# Side chains at the interface of a LAMTOR3 minibinder

The starting design was an 87-residue minibinder that laid its first strand along a strand of its target, the Ragulator complex protein LAMTOR3 homolog from Neoptera.

Target: MVDDLRKYLNHLLEKVNGLHCILITDRDGVPLVRAVTERAPPLALRPNFISTFGMATDQASKLGLGRNKTIISMYSSYQVVQMSKLPLVITFIGSDNCNTGHILSLESQIEPFLKDLEVVVADAP

Starting binder: STLKKLILLLDGGSKFIINIKTDKDVDELKDGEIVVEASLINNKGEKIKVEAKVIKVSEPKLEVKDKGDDEFELIIGKFKIEIKIVN

The predicted pose of the binder on its target:
């Protein structure tokens, strides 16, 4: 089940040019499923850095402008797209040249797998 | 690598766009340099006027604080951005 999702995420990494990493975490940034290539920037994969994105997604919803669903952070050499699918968070890391719209389109392809992971998060102590 | 742009996609179709207008590291910035432009775009595609102030911070993080009364504080890396919605 988790292995099937991980294999599918690896497939998506091959399909999308410039995509380096797909992470599925809980709200606190604890990794549940991780797919990475060798091109993933090491700094962006540090646990403290990944968990900060989870917290920022939750805090951004407190802006009073409606709930934040997605944060896109464009850096000079890479981009991070983080999607709130609470209780889960999906994080994509790609090159600066990776097509952001293509990354955004992956949401619908990953979403059917998330139901099983949501059960795991709900049962965790 | 330096943050260039932050986009917050909100439900209902609105978005916040924050452009970082400098290639310099924060340690190279001088006081008073304009480093960001912020826009709020509503679900009709219209720009809502916002004012933004930029302050350096000592520790990198990504954080958002609601300050009430249409004021928000957004911390991105070494930048603190105070945003006010102008009605």
């Amino acid at each position: 089940m988790v292995d099937d999702l991980r294999k599918y995420l690896n497939h998506l990494l091959e399909k999308v040019n410039g995509l380096h990493c797909i992470l599925i975490t809980d709200r606190d940034g604890v990794p549940l499923v991780r797919a990475v290539t060798e091109r993933a920037p090491p700094l962006a994969l540090r646990p403290n850095f990944i968990s900060t994105f989870g917290m920022a997604t939750d805090q951004a919803s407190k802006l009073g402008l409606g709930r934040n669903k997605t944060i896109i952070s464009m850096y000079s050499s890479y981009q991070v797209v983080q999607m709130s699918k609470l209780p889960l968070v999906i994080t994509f890391i790609g090159s600066d040249n990776c097509n952001t719209g293509h990354i955004l389109s992956l949401e619908s392809q990953i979403e059917p797998f998330l139901k099983d992971l949501e059960v795991v998060v709900a049962d965790a102590p | 690598s330096t943050l260039k742009k932050l986009i917050l996609l909100l439900d209902g179709g609105s978005k916040f766009i924050i452009n970082i207008k400098t290639d310099k590291d924060v340690d190279e910035l001088k006081d008073g340099e304009i480093v960001v432009e912020a826009s709020l775009i509503n679900n009709k595609g219209e720009k809502i006027k916002v004012e933004a102030k930029v302050i350096k911070v000592s520790e990198p993080k990504l954080e958002v604080k609601d300050k009430g009364d249409d004021e928000f504080e957004l911390i991105i890396g070494k930048f603190k951005i105070e945003i006010k919605i102008v009605n």

All structures were computed, and every binding outcome is a prediction from a modelled interface rather than a measurement.

Binder residues 2 to 11 made a ladder of backbone hydrogen bonds to the target between Arg67 and Ser76. Beside it, binder Leu62, Val64 and Phe72 rested on a target helix, while binder Leu10, Phe16 and Leu40 surrounded target Leu65. Each candidate was built on the baseline, meaning the best design so far. Residues below are the binder's unless marked as the target's.

## The loop contacts and the helix face

The first candidate put tryptophan in place of Asp11, which shared a backbone hydrogen bond with target Arg67 and lay against target Arg67 and Lys69. The complex was predicted to be far less stable. No reliable pose emerged, but a bulky ring may fit poorly between those positively charged neighbours.

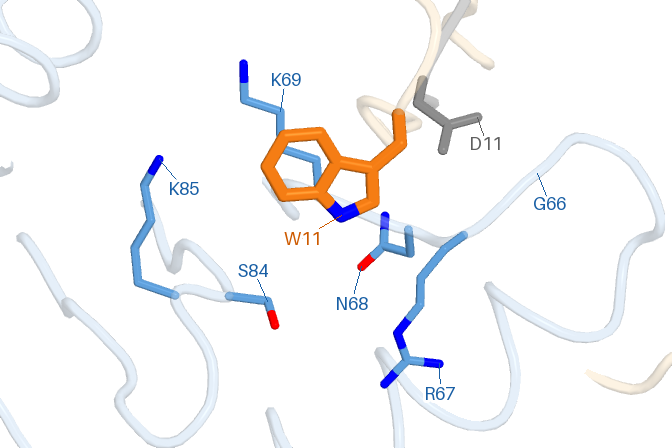
Tryptophan (orange) in place of Asp11 (gray), with target residues including Arg67, Asn68 and Lys69 in blue. Only one of the repeated predictions is pictured each time, with dashes for its possible hydrogen bonds; only those that persist from model to model count as bonds in the text.

Next came aspartate in place of Leu62 and glycine in place of Phe72. The leucine had touched target Thr52, Phe53 and Ala56, and the phenylalanine target Leu63. Predicted affinity stayed about level. Asp62 held no consistent contact and Gly72 only grazed target Leu63, but Leu74 settled against target Gln59 and Ala60, perhaps compensating.

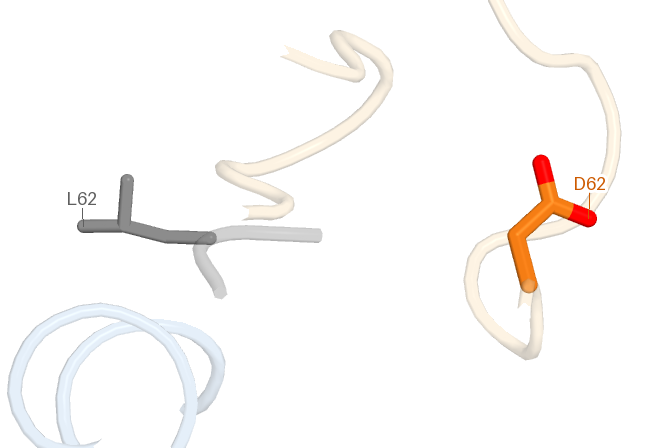
Aspartate in place of Leu62, with the old binder laid onto the new pose and no target residue close enough to draw.

Valine in place of Leu62 shortened the side chain facing that same helix patch. The model left the interface about as strong. Val62 merely brushed target Met55 and Ala56, suggesting that leucine had contributed little here.

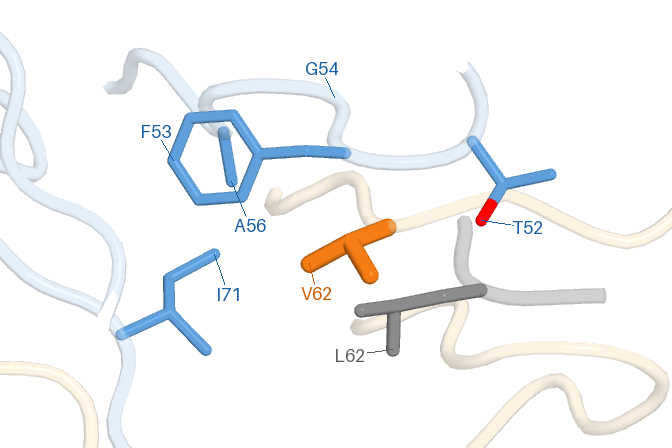
Valine in place of Leu62, near target Thr52, Phe53 and Ala56.

## Around target Ala60 and Leu65

Histidine went in place of Leu8, which had only skimmed target Ala60, Leu63, Asn68, Thr70 and Ile71. The binder was expected to attach far less firmly. It could not be placed with confidence, possibly because a polar ring is costly to bury in this largely greasy hollow.

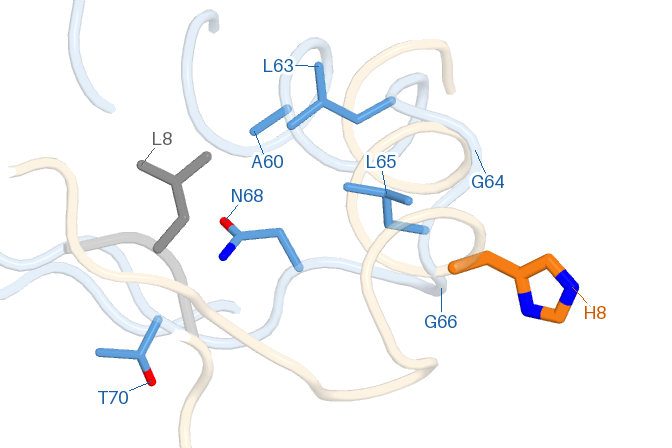
Histidine in place of Leu8, laid onto the earlier pose near target Ala60, Leu63, Asn68 and Thr70.

Phenylalanine in place of Leu40 enlarged a side chain resting on target Leu65. The computed complex was about as stable as before. Phe40 kept no lasting hold on the target, so this contact was probably peripheral.

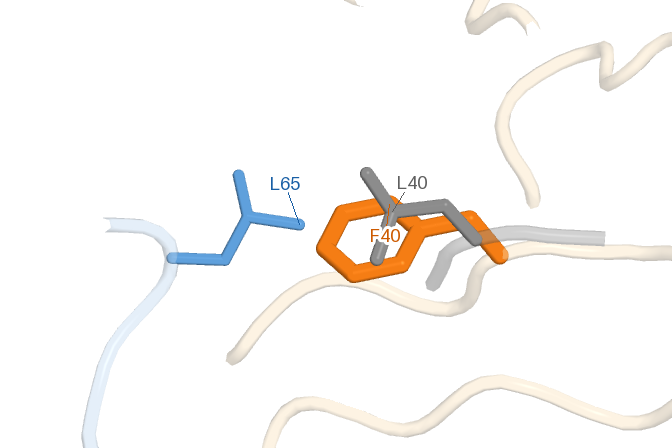
Phenylalanine in place of Leu40, with target Leu65.

Another candidate carried phenylalanine in place of both Leu8, loose in its hollow, and Leu10, which touched target Leu65 and Asn68. The prediction flagged an affinity gain, and the pair entered the baseline. Phe8 sat against target Ala60 and Ile71, and Phe10 against target Leu65, Arg67 and Asn68. Larger nonpolar side chains likely filled the space better, though neither swap can be credited alone.

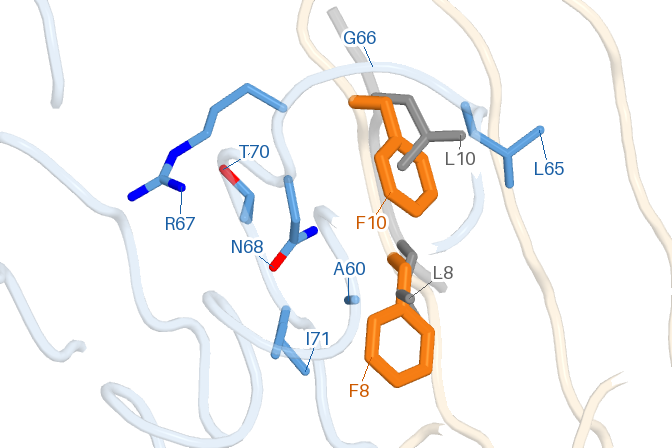
Phenylalanine in place of Leu8 and Leu10, among target Ala60, Leu65, Arg67, Asn68 and Ile71.

## Position 62 against the helix

Tyrosine went in place of Leu62, which by now touched only target Ala56. The model indicated a much stronger interface, and this became the baseline. Tyr62 lay on target Met55 and Gln59, while Phe72 reached target Lys62 and Val64 lost contacts. The ring's longer reach may have let the sheet settle better on the helix.

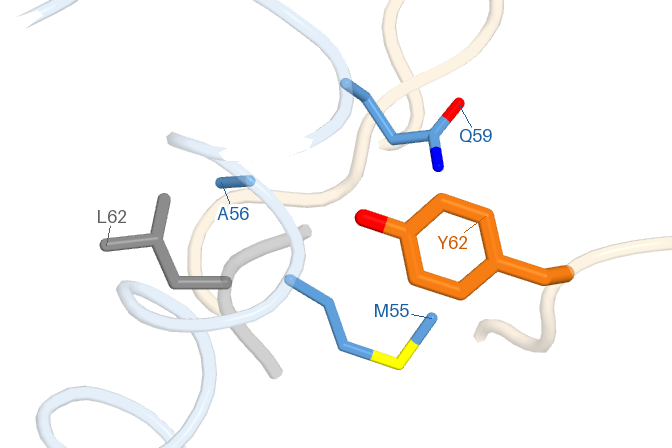
Tyrosine in place of Leu62, with the old binder laid onto the new pose beside target Met55, Ala56 and Gln59.

Serine in place of Asp11, whose backbone bonded to target Arg67, was combined with phenylalanine in place of Tyr62, which touched target Met55 and Gln59. Predicted attachment was less firm. Ser11 kept the backbone bond, and Phe62 met target Ala56 and Gln59. Losing the tyrosine hydroxyl may have mattered, although no hydrogen bond to the target was seen for it and the swaps were not separated.

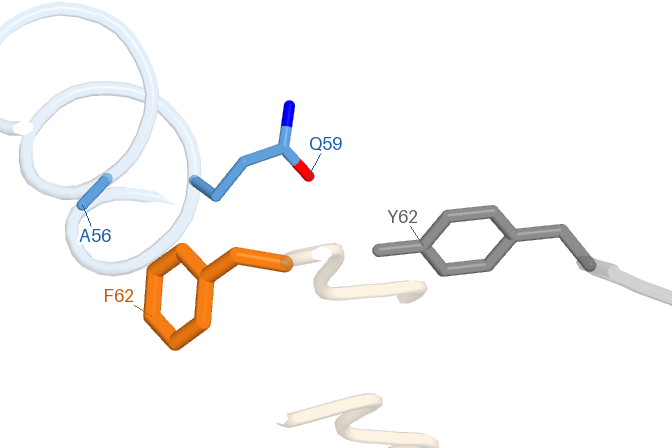
Phenylalanine in place of Tyr62, with the old binder laid onto the new pose beside target Ala56 and Gln59.

## The paired strand and its neighbour

Leucine went in place of Lys5, which lay against target Met74 and bonded to its backbone. The modelled complex was less stable. Leu5 kept both interactions, so the local contacts did not explain the loss, though several shifted elsewhere.

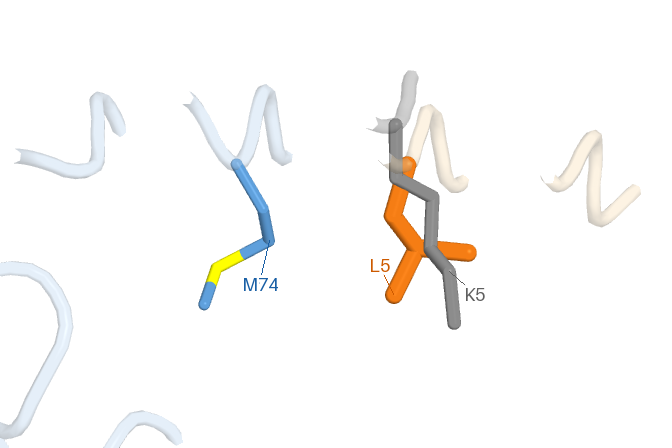
Leucine in place of Lys5, beside target Met74.

On the second strand, isoleucine went in place of Phe16, which scarcely reached target Leu63 and Leu65. This was flagged as a predicted affinity gain and joined the baseline. Ile16 nestled against target Leu65, where a compact branched side chain probably fitted better. Tyr62 also moved to target Asn48 and Phe49, so the benefit may not have been purely local.

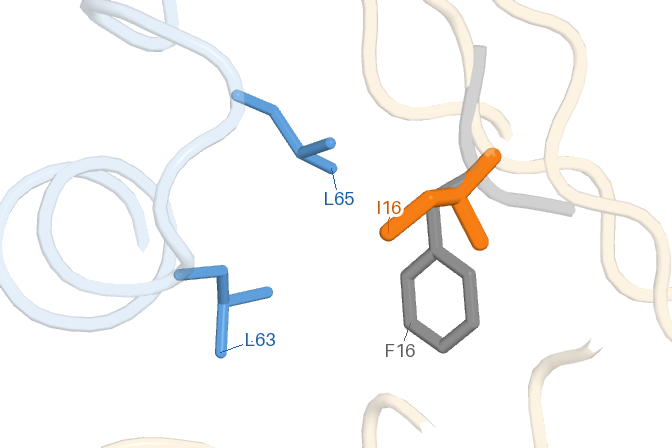
Isoleucine in place of Phe16, with target Leu63 and Leu65.

Tryptophan in place of Lys4 changed a residue that paired with the backbone of target Met74 and touched target Tyr75 and Ser76. Modelled interface strength hardly moved. Trp4 kept the pairing, leaned on target Met74 and Tyr75, and hydrogen bonded to the latter's backbone, apparently to little advantage.

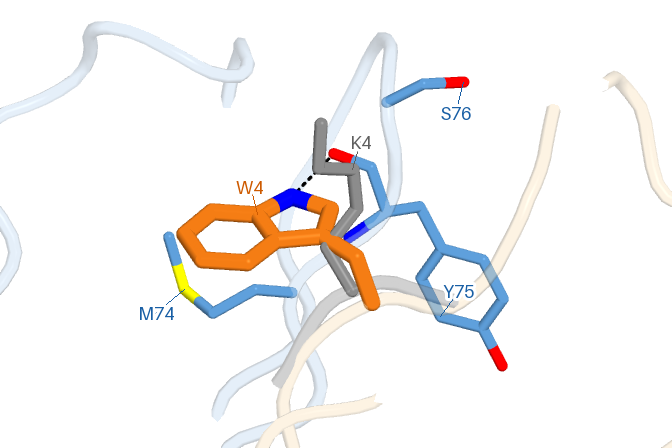
Tryptophan in place of Lys4, alongside target Met74, Tyr75 and Ser76.

Glutamate in place of Lys4 came with serine in place of Asp11, at positions backbone-bonded to target Met74 and Arg67 respectively. The binder was expected to hold about as firmly. Both bonds survived, with Glu4 touching target Ser76 and Ser11 target Lys69, so the backbone probably mattered more than charge. This also hinted that Phe62 caused the earlier loss seen with Ser11.

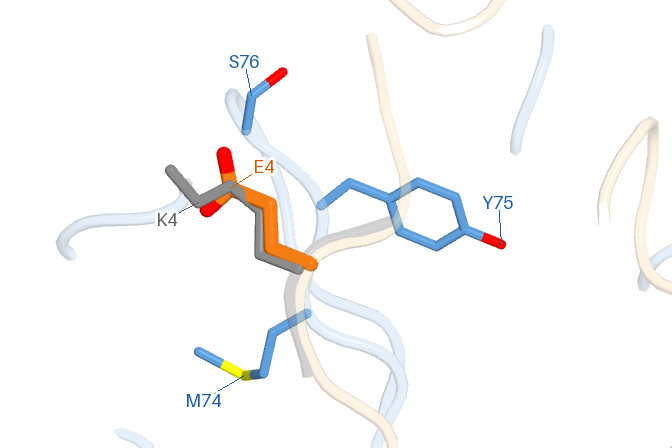
Glutamate in place of Lys4, alongside target Met74, Tyr75 and Ser76.

Lysine went in place of Leu9, which touched target Thr70 and Leu104 and bonded through its backbone to target Asn68, Lys69 and Thr70. Predicted stability of the complex was essentially unchanged. Lys9 lost only the contact with target Leu104, again suggesting that the backbone did the work.

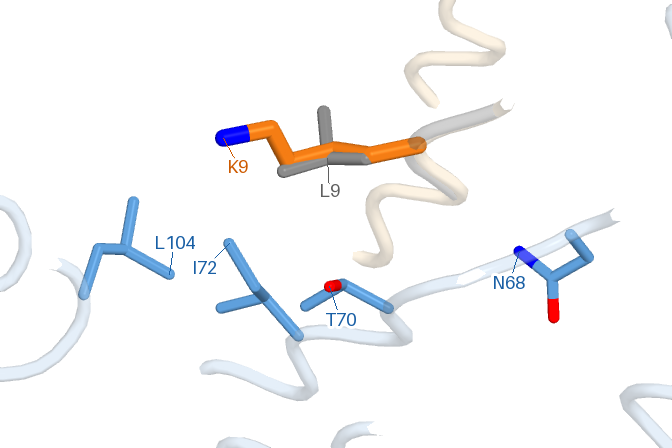
Lysine in place of Leu9, near target Asn68, Thr70, Ile72 and Leu104.

## The sheet over the helix

Leucine in place of Phe72 trimmed a side chain covering target Gln59, Ala60 and Leu63. The prediction flagged no real change in affinity. Leu72 still covered the first two, which was apparently enough.

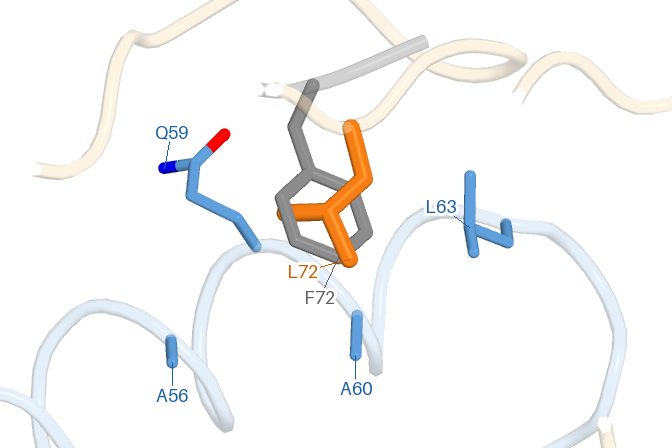
Leucine in place of Phe72, with target Ala56, Gln59, Ala60 and Leu63.

Aspartate in place of Leu6, which rested on target Ser73, was paired with glutamine in place of Val64, which touched target Met55, Ala56 and Gln59. The model gave a much weaker interface. Asp6 hydrogen bonded to target Ser73, but Gln64 found no stable partner, the pose shifted, and Ser1 lost hydrogen bonds to target Ser76 and Ser77. Making nonpolar contacts polar was the likely cost, and either swap could have been responsible.

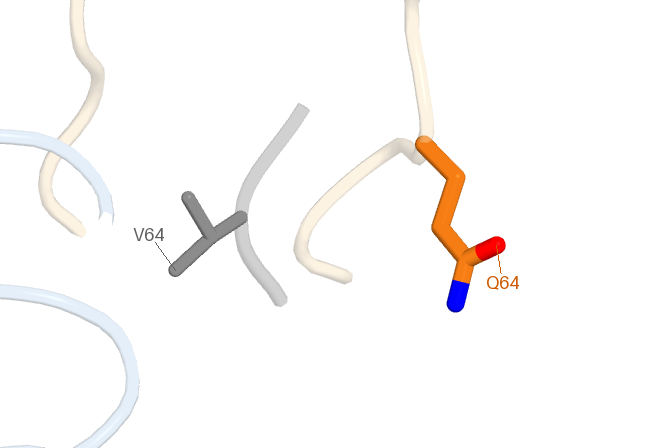
Glutamine in place of Val64, with the old binder laid onto the new pose and no target residue close enough to draw.

Histidine went in place of Tyr62, now lying on target Asn48 and Phe49. Predicted attachment was about equally firm. His62 kept both contacts, consistent with a ring bearing a polar group suiting this position.

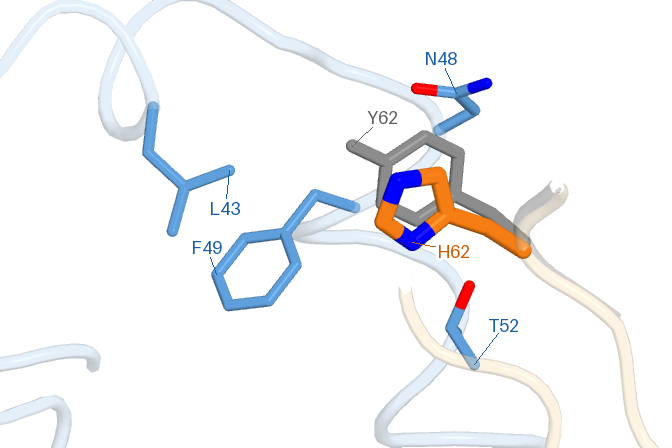
Histidine in place of Tyr62, near target Leu43, Asn48, Phe49 and Thr52.

## The whole interface

The best design carried Phe8, Phe10, Ile16 and Tyr62. It was predicted to bind far better than the start, with a confidently modelled interface.

Final binder: STLKKLIFLFDGGSKIIINIKTDKDVDELKDGEIVVEASLINNKGEKIKVEAKVIKVSEPKYEVKDKGDDEFELIIGKFKIEIKIVN

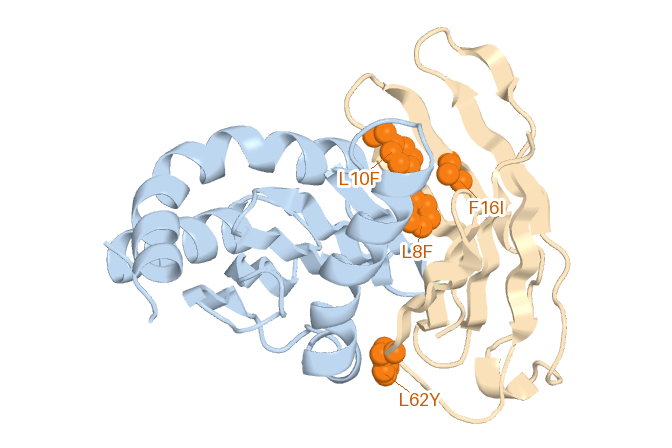
The final complex, with the target pale blue, the binder pale orange and side chains that differ from the start as orange spheres.

The predictions favor a binder strand paired along target Arg67 to Ser76, with nonpolar packing beside it. That means phenylalanines together at binder positions 8 and 10, covering target Ala60, Leu65 and Ile71, and isoleucine at 16 against target Leu65. Toward the helix, they favor a polar aromatic at 62, either tyrosine or histidine. Positions 4, 9, 40 and 72 tolerated the swaps tried, while position 5 did better with lysine than leucine. The predictions argue against tryptophan at 11, histidine at 8, and making 6 and 64 polar together.